# Side-chain replacements in a minibinder for glutathione transferase

The target was a glutathione transferase from Panagrolaimidae.

Target sequence: MNIKLHYLDVRARGESIKLFLKYVKQDFELDSFGFAEMKERNKESPNHKCPWVTIDGKELAEEFAILRFLSKKHGLYGKDDWDAAEIDMIADMFKDLIASTVPYLRIANGAIQGDLDTSKKEVLFPSFEKYLPSFINFVKNSGTGFLHSSGLSWADFVVANWITSYVNFDDEFKTKYPELIEYQTKVYDLPGVKEYVEERPHSFL

Starting binder sequence: MTLEELYDEYDDNPVFLAFARLYRQFKAAAEAEGSDDLSFEAFMDFVKDKLDEDEYDQFQRNFGDEEAEDLFDILQQ

Modelled complex:
């Protein structure tokens, strides 16, 4: 497969795809562009948004759709259709967590008036308390040290990547959720992934 | 473009959110110091001091001077 990944110069929604490709040792070309270029470049994307990939001349957008396609080619999508559905469920639940933090993000960037410390206490931390115990339990109960009982899946790269962002948002995250830090370390210690994570430049997201 | 239109278009974009957050921090720092200098040049000096070398290089790769100034001017509204 000839893969080109098109994304903004940021970790965010592109990094899970990079982590996946590094783990499975799939060569790819990175087409990284700046925010200033994004609107024009996104016209080339199937949904006019990034990330998208070009794979053997065909184009596919949406982080999770890309990861599912790659997983069908490389594994990391469970042992059967039921495992795949459960992995999708876990990833969709994580999307719900991300969505629940949006009011905090809007205050943090100035889109709505509000106090940052108050919005952490009333939006961000309650979102963590509502959703993160489920992910701790998925890891604990899987028997594999990953989110699913079938072993490593594409969802692990999504969740491990977002833990990096949550540590940046909340100075107490590591203290409050040590099980998730141990989990992230396991994902980041995977061969191919470890070398990439150790060498990647710092990113403000 | 208006401030409302900017946020409507980019309110879930991680790079825009980082820019907007730096802008808020700049404004807060200027107020704390009693500074009248709210120029784009002062903002860029603040950004350069706030970010480490990798992050500042990333900022420059995302925003050319013209695009950063355009966003800054909209956020000043």

All structures and effects described here were computed from models of the binding interface, not measured.

## 1. Leu17→Met

Leu17, in the binder's second helix, lay against target Asn109. Replacing it with methionine had a positive predicted effect, and the change was kept. Met17 touched target Leu105 as well as Asn109, and binder Asp11 gained a backbone hydrogen bond to Asn109. The longer, unbranched side chain probably reached nonpolar surface that leucine could not.

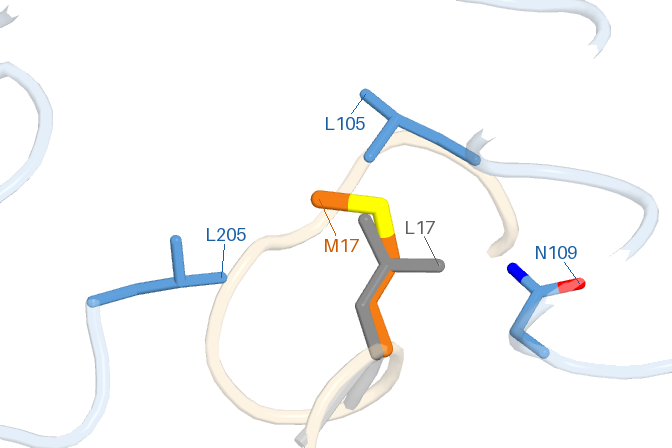
Leu17→Met near target Leu105, Asn109 and Leu205, with the old side chain in gray, the new one in orange and target residues in blue. These views use one predicted model apiece and draw its polar contacts as dashes; the description keeps to bonds found in a majority of the models.

## 2. Arg21→Phe

One helical turn along, binder Arg21 touched target Ala108. The phenylalanine variant outperformed the best design so far in silico and was carried forward. Phe21 met both Ala108 and Leu116 of the target. An aromatic ring plausibly suited these nonpolar neighbors better than a charged group did.

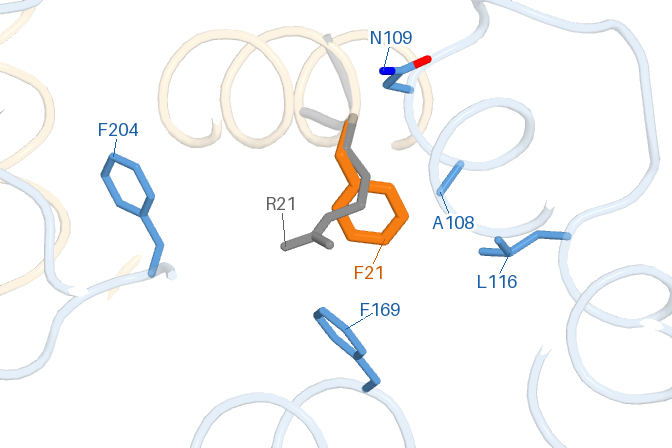
Arg21→Phe among target Ala108, Asn109, Leu116, Phe169 and Phe204.

## 3. Phe16→Ile

Phe16, also in the second helix, rested against target Phe35. With isoleucine here, the design was predicted to bind far worse, so phenylalanine stayed. Ile16 still touched Phe35, but binder Asn13 no longer did. Binder Asp11 lost its bonds to target Arg106 and Asn109, with Asp12 taking over the Arg106 salt bridge. The smaller, branched side chain may have been a poor substitute for ring-to-ring contact, unsettling the preceding loop.

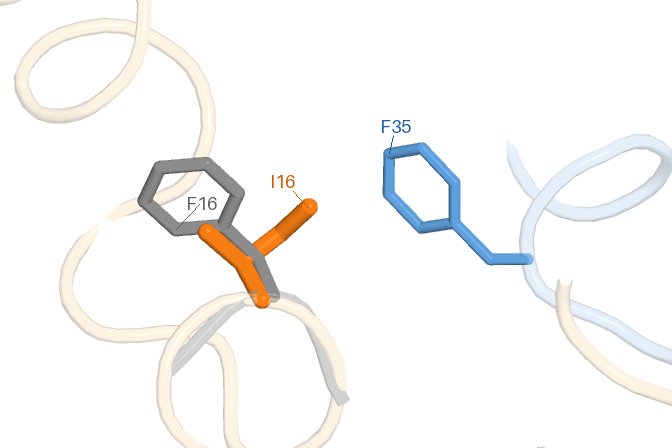
Phe16→Ile beside target Phe35.

## 4. Val15→Met + Asn62→Tyr

Binder Val15 sat among target Leu8, Val10 and Phe35. Asn62, in the fourth helix, hydrogen-bonded to the backbone of target Asp9 and Phe35, while its own backbone paired with Phe35 and Ala36. The predicted effect was strongly negative, and both replacements were dropped. The variant could not be placed reliably on the target, leaving no contacts to interpret. Larger side chains may have crowded a close-fitting region, but neither could be blamed individually.

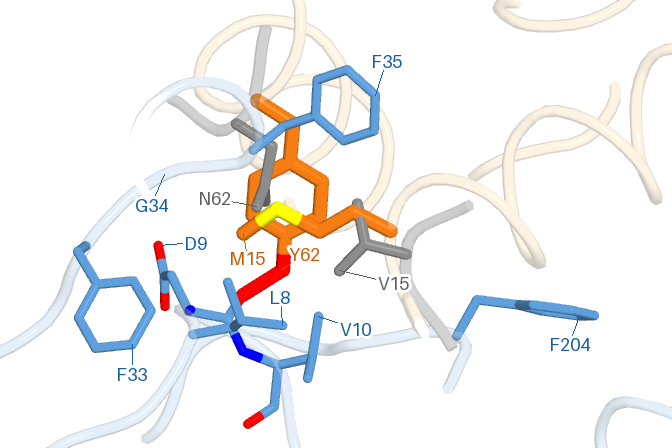
Val15→Met + Asn62→Tyr near target Leu8, Asp9, Val10 and Phe35.

## 5. Tyr7→Phe + Ala20→Gly

Tyr7, in the binder's first helix, lay across target Asn109, Gly110 and Ala111 and hydrogen-bonded to the Asn109 backbone. Ala20, in the second helix, also touched Asn109. This variant underperformed in silico and was set aside. Phe7 retained only Gly110 and Ala111, and Gly20 merely grazed target Ala108 and Asn109. The missing hydroxyl, the missing methyl group or glycine's tendency to loosen helices could each have contributed.

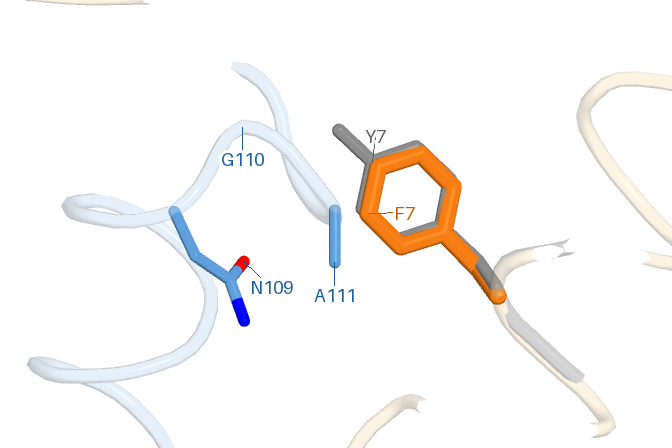
Tyr7→Phe beside target Asn109, Gly110 and Ala111.

## 6. Tyr7→Phe + Asp11→Ala

The same replacement of Tyr7, the partner of target Asn109, was paired with one in the following loop. There Asp11 formed a salt bridge with target Arg106 and a backbone hydrogen bond to Asn109. Predicted binding was essentially unchanged, and the pair was not adopted.

Phe7 lacked tyrosine's hydrogen bond but still covered Asn109 through Ala111. Ala11 kept the backbone bond, and binder Asp12 picked up Arg106, perhaps compensating for the lost charge. This tolerance of Phe7 suggested, without proving, that Gly20 had been the main liability in variant 5.

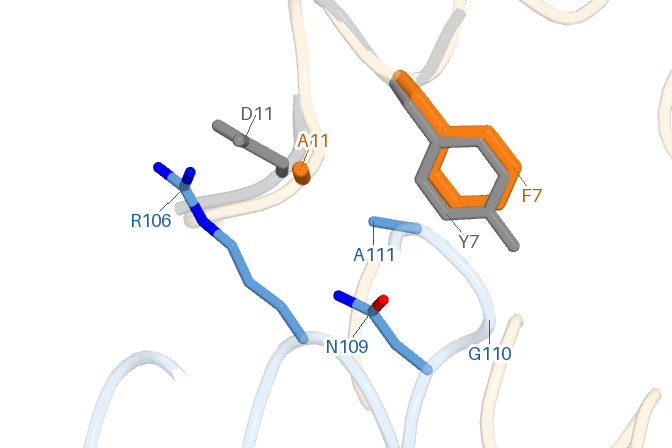
Tyr7→Phe + Asp11→Ala near target Arg106, Asn109, Gly110 and Ala111.

## 7. Asn62→Leu

Binder Asn62, which touched target Gly34 and Phe35 and hydrogen-bonded to the backbone at Asp9, Phe35 and Ala36, was now replaced alone. The leucine variant was predicted to bind worse and was discarded. Leu62 met target Leu8 and Asp9, but of the hydrogen bonds only the backbone pairing with Phe35 survived. Leucine resembles asparagine in size but has no amide, so the target's polar backbone groups were probably left without a partner.

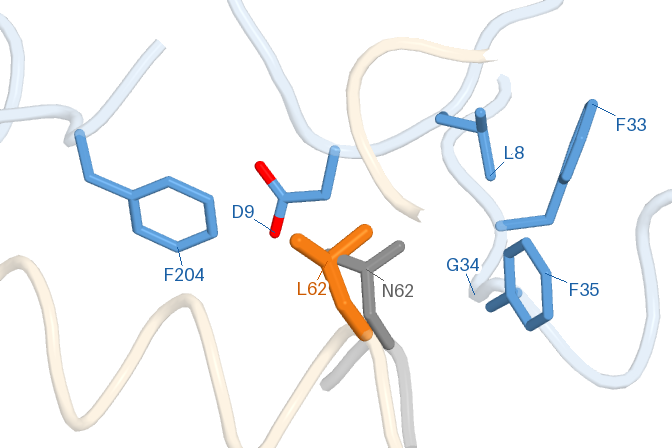
Asn62→Leu near target Leu8, Asp9, Gly34 and Phe35.

## 8. Tyr7→Phe + Gln58→Glu

Binder Tyr7 lay along target Asn109 through Ala111. Gln58, in the fourth helix, linked two target loops by hydrogen-bonding to the Asp9 backbone on one side, and to Ser203 and the Phe204 backbone on the other. The double replacement underperformed by a wide margin in silico and was not retained.

Phe7 again kept its neighbors without the hydrogen bond. Glu58 held on to Ser203 and Phe204 but lost Asp9, while binder Asn62 lost a bond to the Phe35 backbone. Glutamate cannot donate a hydrogen bond, and it brought negative charge near Asp9. That made it the likelier cause, although it was not tested alone.

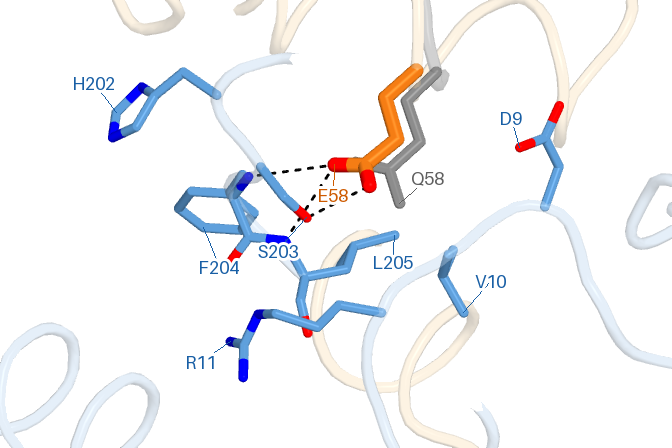
Gln58→Glu near target Asp9, Val10, Ser203 and Phe204.

## 9. Val47→Leu

Val47, in the binder's third helix, had no consistent contact with the target. The predicted effect of leucine was neutral, and valine was retained. Leu47 also stayed clear of the target, as might be expected of a conservative change outside the interface. Binder Asp11 lost its backbone bond to target Asn109 at no evident cost.

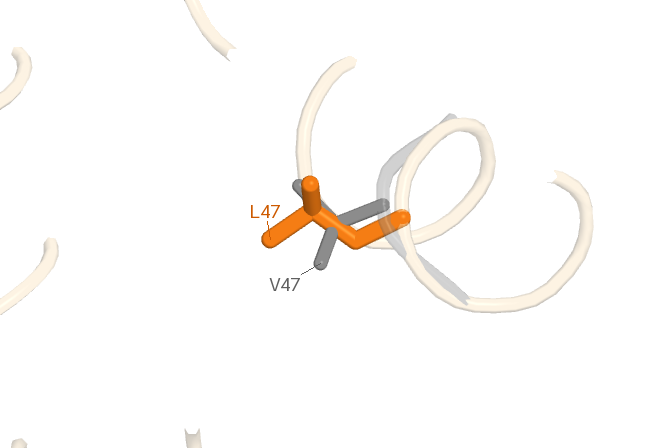
Val47→Leu, with no target residue near enough to be drawn.

## 10. Ala18→Ile

Ala18, in the second helix, touched Phe204 near the target's C-terminus. The isoleucine variant performed on a par with the best design so far in silico and did not displace it. Binder Ile18 and Met17 reached target Leu205, and Phe21 gained Asn109 and Phe204. Meanwhile, binder Glu55 lost contact with Phe204, and Gln58 lost its bond to that residue's backbone. The gains and losses appeared to cancel.

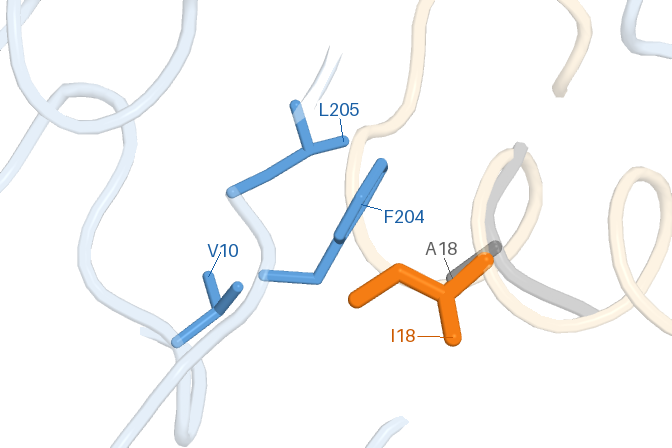
Ala18→Ile near target Val10, Phe204 and Leu205.

## 11. Glu9→Met

Glu9, in the first helix, formed a salt bridge with target Lys39. Methionine made little difference to predicted binding, and glutamate stayed. Met9 found no lasting partner on the target. The salt bridge therefore seemed to contribute little, as is common for charge pairs exposed to water.

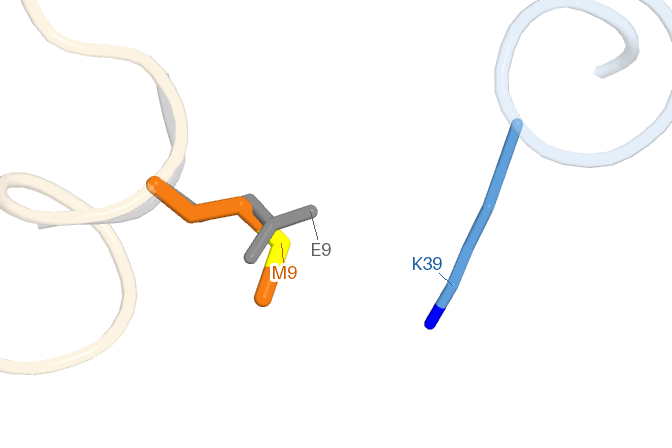
Glu9→Met beside target Lys39.

## 12. Tyr7→Trp

Binder Tyr7, with its ring over target Asn109 through Ala111 and its hydrogen bond to Asn109, was replaced by tryptophan. The predicted effect was negative, so the change was rejected. Trp7 covered the same residues without that bond, while binder Asp11 lost its link to Asn109 and Pro14 parted from target Leu205. Since phenylalanine had been tolerated in variant 6, the ring's greater bulk was a likelier explanation than the missing hydroxyl.

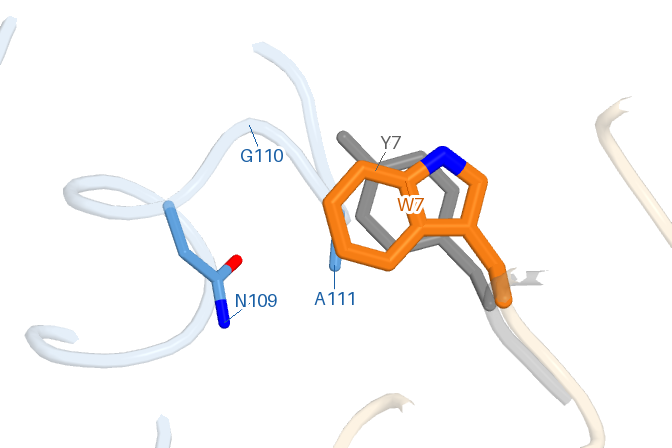
Tyr7→Trp beside target Asn109, Gly110 and Ala111.

## 13. Tyr7→Ser

Here serine took the place of binder Tyr7 opposite target Asn109, Gly110 and Ala111. This variant was predicted to bind much worse and was abandoned. Ser7 reached only Ala111, and its hydroxyl did not reproduce the bond to Asn109. Taken together, the replacements suggested that this position mainly needed a ring of the right size.

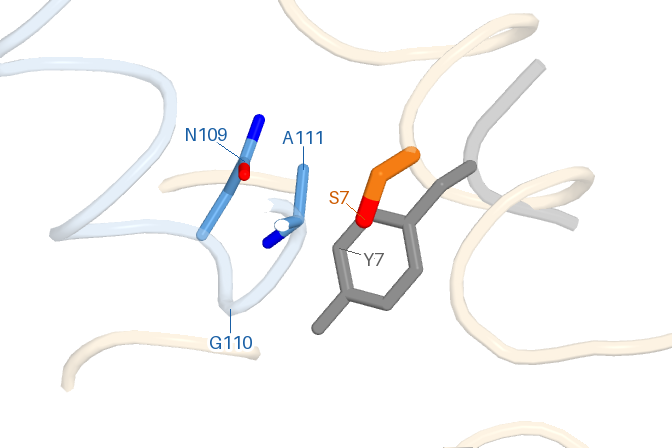
Tyr7→Ser beside target Asn109, Gly110 and Ala111.

## 14. Ala18→Ile + Arg24→Met

Binder Ala18 touched target Phe204, while Arg24, farther along the second helix, by this stage only brushed target Ile107, Ala108 and Gly110. The pair outperformed the best design so far in silico, and both replacements were kept.

Met24 settled against target Asn109 and Gly110. The changes around Ile18 largely repeated those of variant 10, and binder Met17 exchanged target Leu105 for Leu205. Because Ile18 alone had been neutral, the gain probably came from Met24, at least in this combination. An uncharged, flexible side chain may have fitted the end of the target helix better than a loosely engaged arginine.

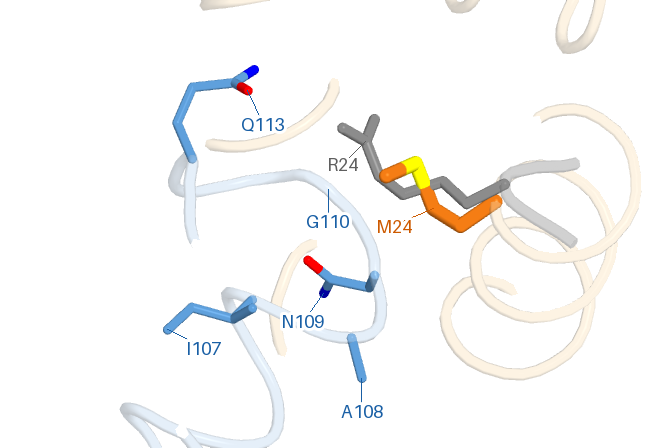
Arg24→Met near target Ile107, Ala108, Asn109 and Gly110.

## 15. Asp54→Tyr

Asp54, in the fourth helix, touched target Pro201 and His202 and hydrogen-bonded to the His202 backbone. Tyrosine had a negative predicted effect and was not carried forward. Tyr54 made only glancing contact with those residues. Binder Asp52 also lost its bond to His202, and Asn62 lost one to the Phe35 backbone. The large ring apparently could not replace a short polar group fitted against the target's main chain.

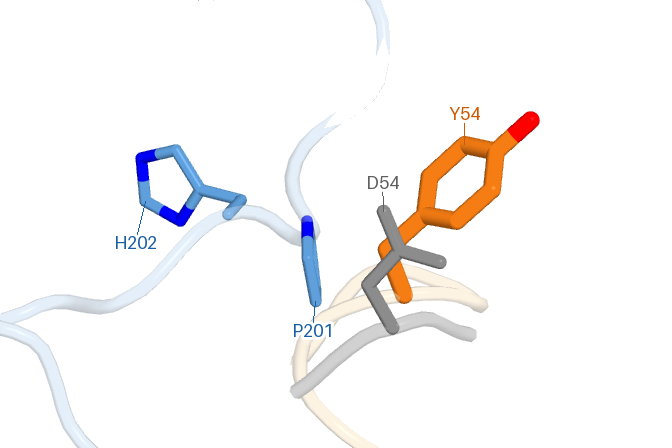
Asp54→Tyr beside target Pro201 and His202.

## 16. Gln58→Asp

In the best design so far, binder Gln58 hydrogen-bonded to target Ser203 and to the Asp9 backbone. With aspartate here, predicted binding was far worse, and glutamine was retained. Asp58 lost both partners and bonded to the target's His202 backbone instead. Farther away, binder Phe16 lost target Phe35 and Asp11 lost Arg106, suggesting a wider shift. Both acidic replacements had given up the Asp9 bond, which pointed to a need for glutamine's neutral amide as well as its reach.

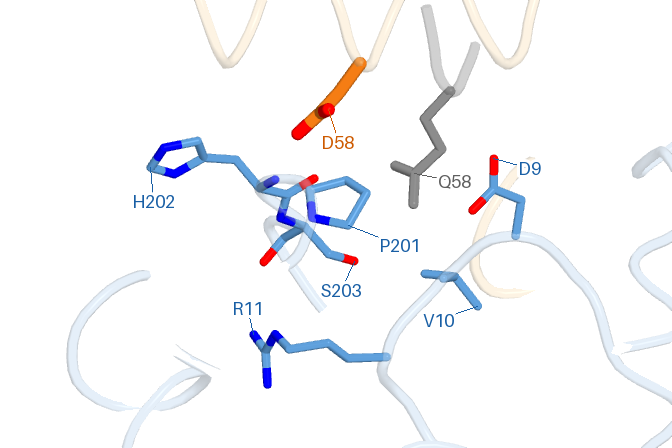
Gln58→Asp near target Asp9, His202 and Ser203.

## The resulting design

Variant 14 was the best overall, carrying Leu17→Met + Ala18→Ile + Arg21→Phe + Arg24→Met. It was predicted to bind far better than the starting design, and its interface was modelled with confidence.

Final binder sequence: MTLEELYDEYDDNPVFMIFAFLYMQFKAAAEAEGSDDLSFEAFMDFVKDKLDEDEYDQFQRNFGDEEAEDLFDILQQ

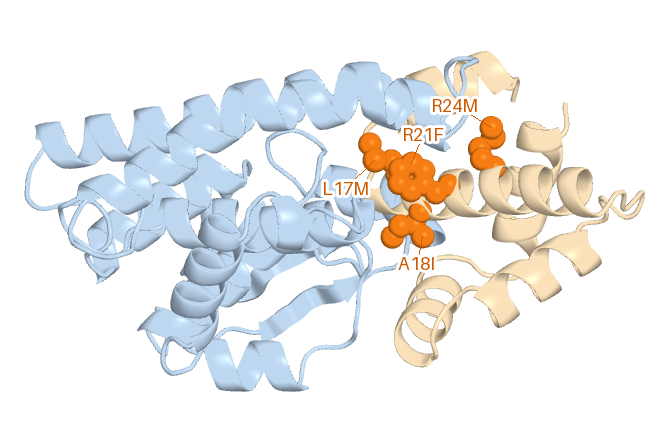
The final complex, with the target in pale blue, the binder in pale orange and the side chains that differ from the start as orange spheres.

## What the predictions favored for this target

The predictions favored a nonpolar face on the binder's second helix. Met17, Phe21 and Met24 suited the surface formed by target Ala108 through Gly110, Phe204 and Leu205, while position 18 accepted alanine or isoleucine. Aromatic residues appeared to carry the interface at two further sites: Phe16 against target Phe35, and Tyr7 across target Asn109 through Ala111, where phenylalanine also seemed acceptable.

On the fourth helix, the predictions favored polar side chains that bonded to the target's backbone: Asp54 at His202, Gln58 at Asp9, and Asn62 at Asp9 and Phe35. These bonds seemed to matter more than the salt bridge from binder Glu9 or, with Asp12 available to substitute, the one from Asp11.

The changes to avoid were serine or tryptophan at binder position 7, isoleucine at 16, tyrosine at 54, an acid at 58 and leucine at 62. Enlarging Val15 and reducing Ala20 to glycine also warranted caution, although each was tested only alongside another replacement.